# Nanobody variants against a Rho-binding antiterminator

The target was the Rho-binding antiterminator from a Gammaproteobacteria bacterium.

Target sequence: MTTDYHPIGCDQHSVLELLALRQVPVEVQAITDDGAPSTCSGRVSDLLTRGGAEYLVVRDAGGQTTSIRLDRLVTISRRDGDVLWRRESVV

Starting nanobody, numbered sequentially along the chain: EVQLVESGGGLVQPGRSLTLSCAASGFISSANMVGWYRQAPGKQRELVAAIIVDVTLAADSVKGRFTISRDNAKNSIYLQMNSLRPEDTALYYCAAFLLGPDGSSYWGQGTQVTVSS

The predicted pose of the binder on its target:
């Protein structure tokens, strides 16, 4: 049972586009489909659309890719810890 | 070792409110994520609301109705549930996820919430 995809705002999306264009090295905090925290590290390599949802693609040093649905992203940081992107909190 | 104990569940009528509490027996102020999950009979457990790092999340089905909070001084996590509906009926679990080499996760035993006329 999957949750409905919830598109992120345009300003937030533009930051992700820049990260992908520049292939920025990042640490990503996200939520899995079953609601657990997950992390991955690598360079942002793409934004792609599949099945009506949009994904951030992160490629590690070994060439393995991880696709993270945009509405599952929480933070994206540089490896020194500087936060480059943060999901909006629910009020 | 961290132990989590939920309380505050019960039987309530639709439209009413409940507050769930989660008391921790260990120090959880450094947890990367704390959250409330629920599981209805025959369904998969789902995330209801969470605080991860400093970001607050909520499932679409509870947005505007449920609010998660944490009180580090009391080592506790709360879920305020307003405008309850029959579909909110479930066993509610508190969880904490600690950072570190072992990446430990801790879960409570659950507290039952039943919303029925």
């Amino acid at each position: 049972m999957t949750t409905d995809y919830h598109p992120i705002g345009c300003d937030q999306h533009s930051v992700l586009e820049l990260l992908a264009l520049r292939q920025v090295p990042v640490e990503v905090q996200a939520i899995t489909d079953d609601g657990a925290p997950s992390t991955c590290s690598g360079r942002v390599s793409d934004l792609l659309t599949r099945g009506g949802a949009e994904y951030l693609v992160v490629r590690d040093a070994g060439g393995q890719t991880t696709s993270i649905r945009l509405d599952r992203l929480v933070t994206i940081s540089r490896r020194d810890g500087d936060v480059l992107w943060r999901r909006e909190s629910v009020v | 070792e961290v132990q989590l104990v939920e309380s505050g569940g019960g039987l309530v009528q639709p439209g009413r409110s409940l507050t769930l509490s989660c008391a921790a027996s260990g120090f959880i102020s450094s947890a990367n994520m704390v959250g409330w999950y629920r599981q209805a009979p025959g369904k998969q457990r789902e995330l209801v609301a969470a605080i991860i790092v400093d970001v607050t999340l909520a499932a679409d089905s509870v947005k505007g109705r449920f609010t998660i909070s944490r009180d580090n001084a009391k080592n506790s996590i709360y879920l305020q549930m307003n405008s309850l509906r029959p579909e909110d009926t479930a066993l509610y679990y508190c969880a904490a996820f600690l950072l570190g080499p072992d990446g430990s996760s801790y879960w409570g035993q659950g507290t039952q919430v039943t919303v029925s006329s």

All structures were computer models, and every effect on binding was predicted from them rather than measured.

## 1. Met33→Val

Met33, in the nanobody's CDR1, rested against the target's Ile31 and Pro37. Replacing it with valine was predicted to be harmful relative to the template, meaning the best design so far, here the starting sequence.

The variant could not be placed reliably on the target and was set aside. Valine is also hydrophobic, but it is short and branched, and probably could not follow the surface as the flexible methionine did.

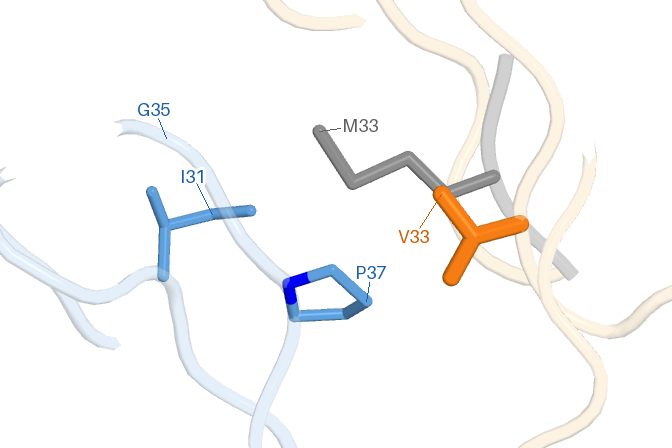
Met33→Val near target Ile31, Gly35 and Pro37, with the old side chain in gray, the new one in orange and target residues in blue. These views use one predicted model apiece and draw its polar contacts as dashes; the text follows the consensus of the predictions, so the two can differ.

## 2. Thr56→Pro

Thr56 in CDR2 made backbone hydrogen bonds with the target's Ser89 and Val90. With proline there, computed binding went down sharply, and threonine stayed.

No dependable bound structure emerged. Proline lacks an amide hydrogen and restricts the shape of the main chain, either of which could have spoiled the pairing with this target loop.

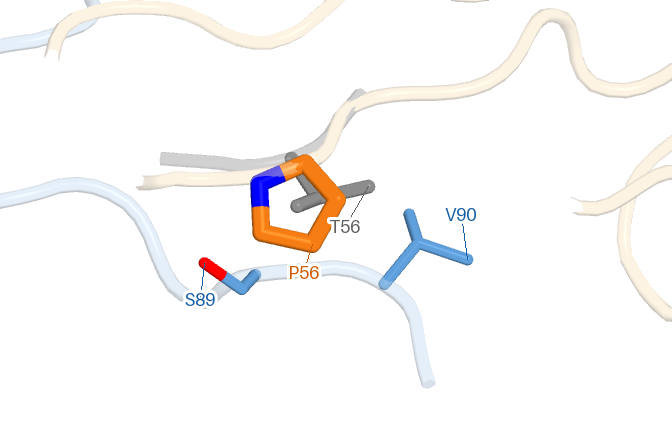
Thr56→Pro overlaid on the template's pose, beside target Ser89 and Val90.

## 3. Phe97→Met

The ring of Phe97, in CDR3, lay against target Pro37. Methionine in its place was computed to be strongly unfavorable and was not kept.

The model left the binding arrangement uncertain. An aromatic face stacks well on a proline ring, and a flexible chain was probably a poor substitute for that flat surface.

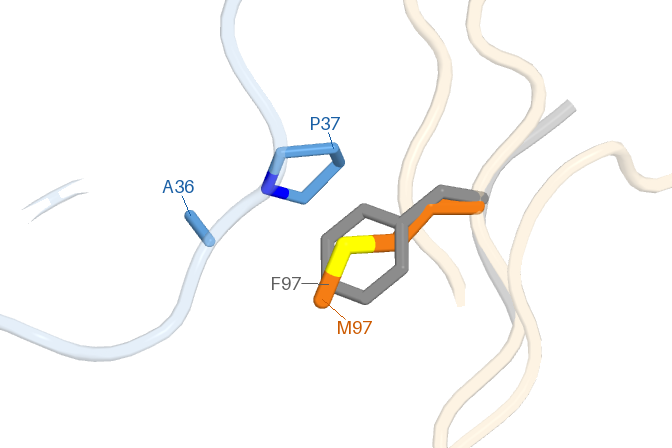
Phe97→Met superimposed on the template's pose, with target Ala36 and Pro37.

## 4. Ile52→Val

Ile52 in CDR2 touched target Val74. Shortening it to valine was predicted to be neutral, so the template did not change.

Val52 still reached Val74, which may explain why the missing methyl group mattered little. Elsewhere, the hydrogen bond from the nanobody's Asp60 to target His6 disappeared without an evident net cost.

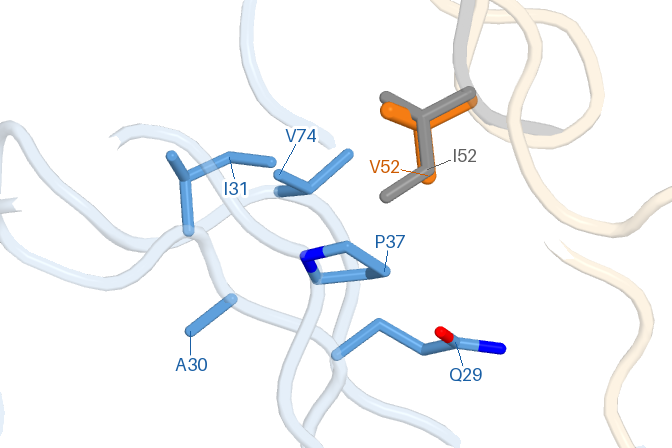
Ile52→Val among target Gln29, Ala30, Ile31, Pro37 and Val74.

## 5. Leu57→Phe

Leu57 in CDR2 sat against the target's Ile31 and Arg87. The mutation to phenylalanine was predicted to be highly deleterious and was dropped.

The modelled complex was too uncertain to supply new contacts. Since both residues are hydrophobic, the likelier problem was fitting a larger, rigid ring where leucine had been.

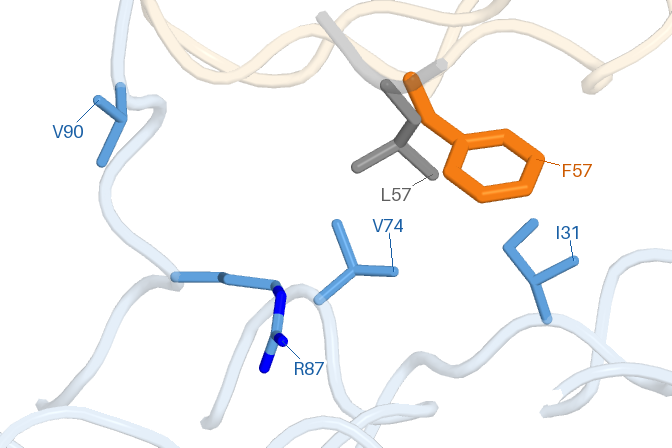
Leu57→Phe with target Ile31, Val74, Arg87 and Val90.

## 6. Asn32→Tyr

Asn32 in CDR1 formed a hydrogen bond with target Gln29. Computed binding fell steeply when tyrosine replaced it, and asparagine was retained.

The variant had no well-defined position on the target. Tyrosine can form hydrogen bonds too, but its hydroxyl lies beyond a bulky ring that may have crowded this site.

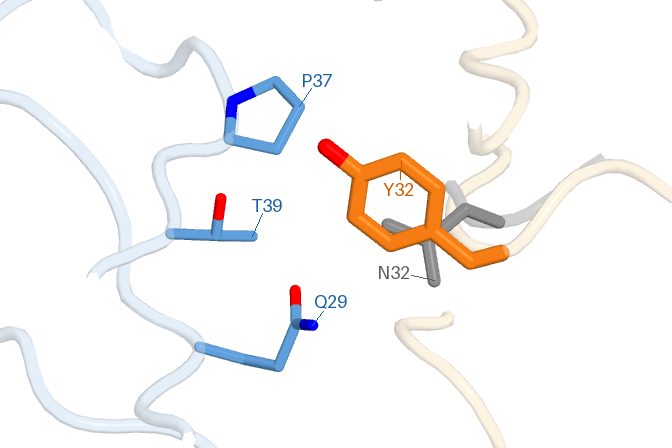
Asn32→Tyr near target Gln29, Pro37 and Thr39.

## 7. Val55→Thr

Val55 in CDR2 nestled among the target's Val74, Arg86 and Arg87. Threonine was predicted to be very harmful here and was not adopted.

No trustworthy bound arrangement was found. Threonine has nearly the shape of valine, with a hydroxyl replacing a methyl, so the penalty plausibly came from burying a polar group. Even arginine offers a nonpolar surface along its stem.

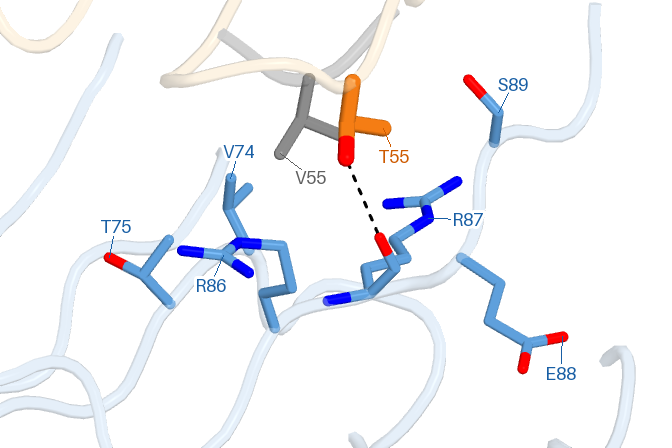
Val55→Thr beside target Val74, Thr75 and Arg86 through Ser89.

## 8. Phe97→Ile

This variant put isoleucine in place of the CDR3 phenylalanine that contacted target Pro37. The exchange was computed to be very unfavorable, leaving the template as it was.

Its contacts could not be assigned with confidence. Together with the methionine result, this suggested that hydrophobicity alone was insufficient and that the ring's shape mattered.

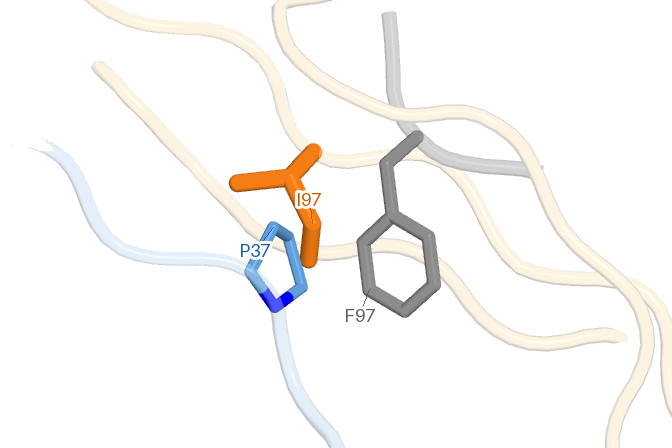
Phe97→Ile next to target Pro37.

## 9. Leu57→Trp

Tryptophan replaced the CDR2 leucine that lay against target Ile31 and Arg87. Computed binding went down by a large margin, and leucine remained.

The model did not settle on a credible complex. Tryptophan is bigger still than phenylalanine, so the outcome was consistent with limited room at this position.

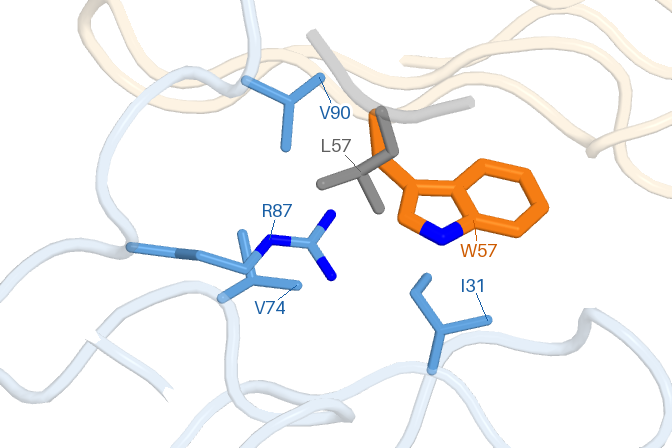
Leu57→Trp among target Ile31, Val74, Arg87 and Val90.

## 10. Leu98→Tyr

Leu98 in CDR3 had no consistent contact with the target. Its mutation to tyrosine was predicted to be beneficial, and this variant became the template.

Tyr98 made no lasting contact either, but the nanobody's Ile52 now touched target Pro37. Tyrosine may have adjusted the loop or the seating of the nanobody, although the contacts did not establish how.

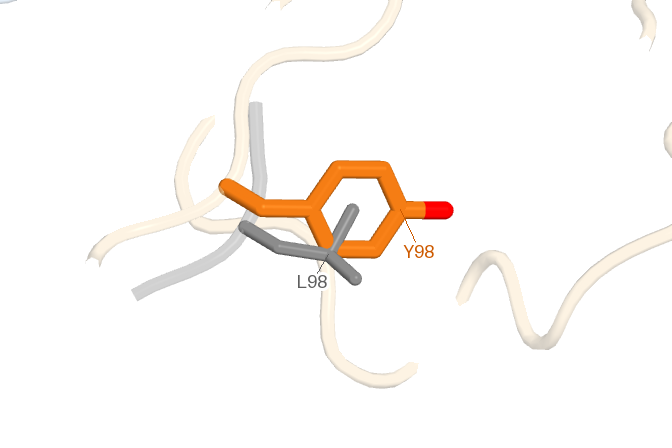
Leu98→Tyr, with no target residue close enough to draw.

## 11. Leu57→Tyr

On the new template, Leu57 in CDR2 still contacted target Ile31 and Arg87. Tyrosine there was predicted to be severely deleterious and was discarded.

The bound position was again unresolved. Phenylalanine, tryptophan and tyrosine had all fared badly despite differing in polarity, which pointed to aromatic bulk as the shared difficulty.

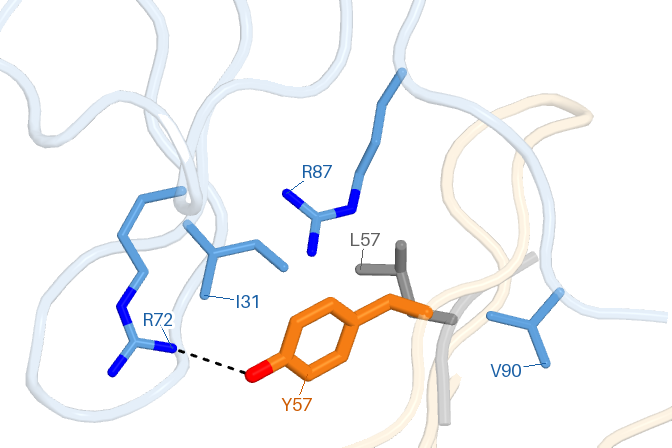
Leu57→Tyr with target Ile31, Arg72, Arg87 and Val90.

## 12. Asn32→Asp

In this template, Asn32 of CDR1 only grazed target Gln29 and Pro37. Aspartate was computed to be unfavorable and was not carried forward.

Asp32 had no persistent target contact, though the nanobody's Leu99 gained one with target Pro37. Aspartate is about the size of asparagine, so the cost may have come from bringing a charge near the interface without a partner.

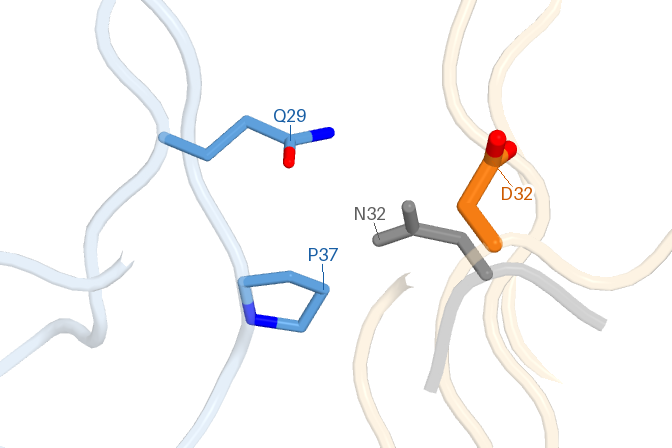
Asn32→Asp near target Gln29 and Pro37.

## 13. Phe97→Ile

Isoleucine was tried again at this CDR3 position, now beside Tyr98, where Phe97 covered both Ala36 and Pro37 of the target. Computed binding dropped heavily, and phenylalanine stayed.

As before, no reliable complex was obtained. The apparent need for a ring at position 97 had survived the change in its neighbour.

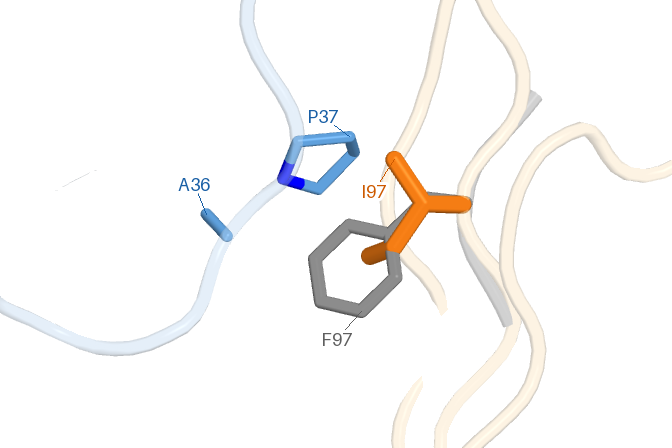
Phe97→Ile laid over the template's pose, with target Ala36 and Pro37.

## 14. Val53→Ala

Val53 in CDR2 made only glancing contact with target Gln29. Trimming it to alanine was predicted to be helpful, and the template now carried Val53→Ala/Leu98→Tyr.

Ala53 formed a backbone hydrogen bond to target Arg86. Removing a branched side chain that contributed little contact probably allowed the main chain to approach this partner.

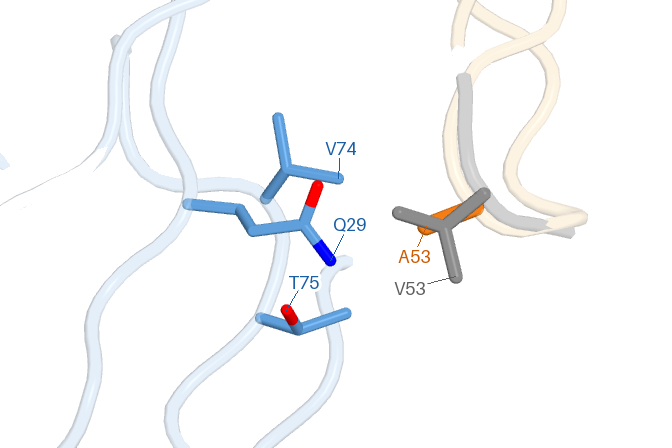
Val53→Ala beside target Gln29, Val74 and Thr75.

## 15. Gly103→Asn

Gly103 in CDR3 had no regular partner on the target. Asparagine was predicted to be harmless but brought no gain, so glycine was kept.

Asn103 likewise did not engage the target, which probably accounted for the tolerance. A hydrogen bond between the nanobody's Asn32 and target Gln29, present in this template, was lost with no clear penalty.

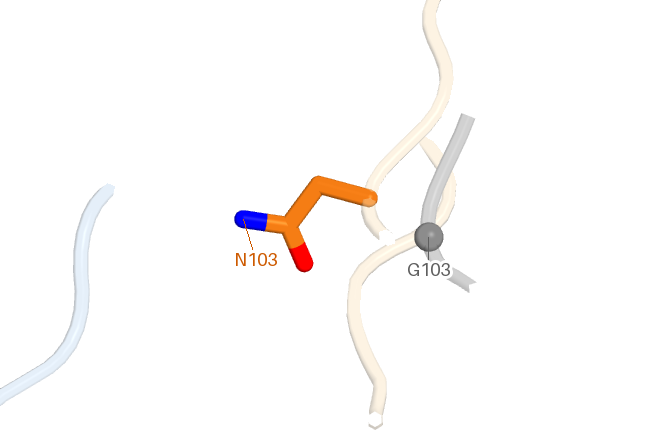
Gly103→Asn, with no target residue near enough to be shown.

## 16. Met33→Phe

Met33 in CDR1 still spanned target Ile31 and Pro37. Phenylalanine was computed to be highly unfavorable and was not retained.

Phe33 kept the contact with Pro37 but lost Ile31, and the nanobody's Ile52 also came away from Pro37. The rigid ring seemed to disturb the packing around it. With valine also disfavored, the site appeared to need both reach and flexibility.

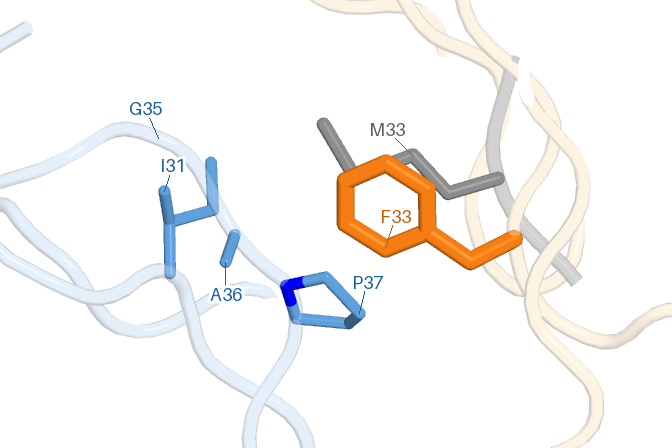
Met33→Phe with target Ile31, Gly35, Ala36 and Pro37.

## 17. Thr56→Tyr

Tyrosine replaced the CDR2 threonine whose backbone bonded to target Ser89 and Val90. Computed binding went up, and the mutation joined the template.

Tyr56 preserved those hydrogen bonds. Unlike proline, tyrosine leaves an ordinary backbone available for pairing, which likely explained why it was tolerated. The unchanged contacts did not explain the gain itself.

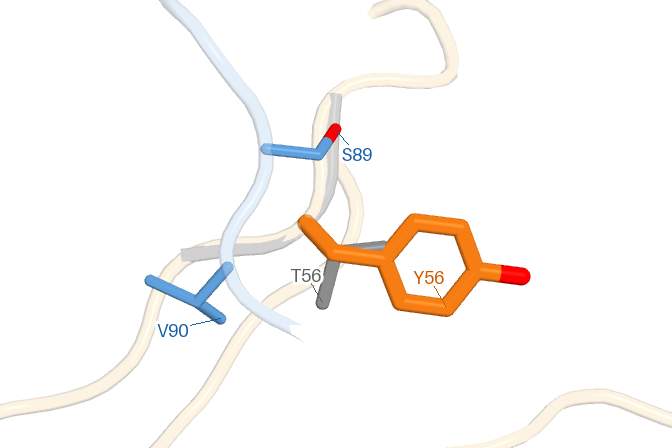
Thr56→Tyr alongside target Ser89 and Val90.

## 18. Ala58→Val

Ala58 in CDR2 lightly brushed target Val90. Enlarging it to valine was predicted to be deleterious, so alanine remained.

Val58 made fuller contact with Val90, which by itself did not account for the loss. The branched side chain may have strained the nearby backbone pairing, offsetting any benefit of the added packing.

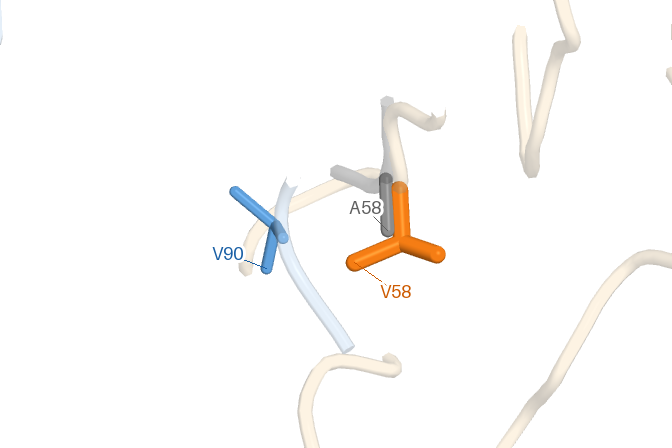
Ala58→Val next to target Val90.

## The final design and what the target favored

The best design was variant 17, carrying Val53→Ala/Thr56→Tyr/Leu98→Tyr. Its predicted binding was far better than that of the starting nanobody, and its interface was modelled with confidence.

Final sequence: EVQLVESGGGLVQPGRSLTLSCAASGFISSANMVGWYRQAPGKQRELVAAIIADVYLAADSVKGRFTISRDNAKNSIYLQMNSLRPEDTALYYCAAFYLGPDGSSYWGQGTQVTVSS

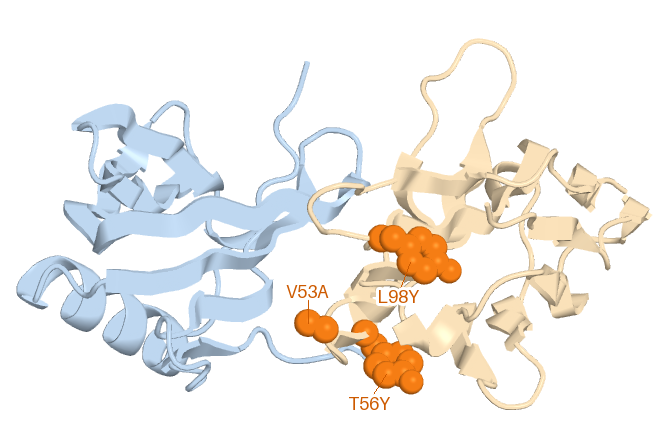
The final complex, with the target in pale blue, the nanobody in pale orange and the side chains from Val53→Ala/Thr56→Tyr/Leu98→Tyr as orange spheres.

The predictions favored closely fitted hydrophobic side chains over the target's Ile31, Pro37 and Val74. On the nanobody, that meant a flexible methionine at 33, an aromatic phenylalanine at 97, leucine at 57, nonpolar valine at 55, and isoleucine or valine at 52.

They also favored a CDR2 backbone able to hydrogen-bond with target Arg86, Ser89 and Val90, with small alanines at nanobody positions 53 and 58 and tyrosine at 56. Tyrosine at 98 appeared to help indirectly. Framework residues, never mutated here, completed the modelled interface: Tyr37 and Leu47 met target Gly35, Asp60 met target His6, and Lys63 met target Val90.

The nanobody changes to avoid, according to the predictions, were aromatic residues at 57, proline at 56, threonine at 55, loss of the ring at 97, valine or phenylalanine at 33, tyrosine or aspartate at 32, and valine at 58. Overall, the models favored keeping the central hydrophobic side chains and adjusting the residues beside them.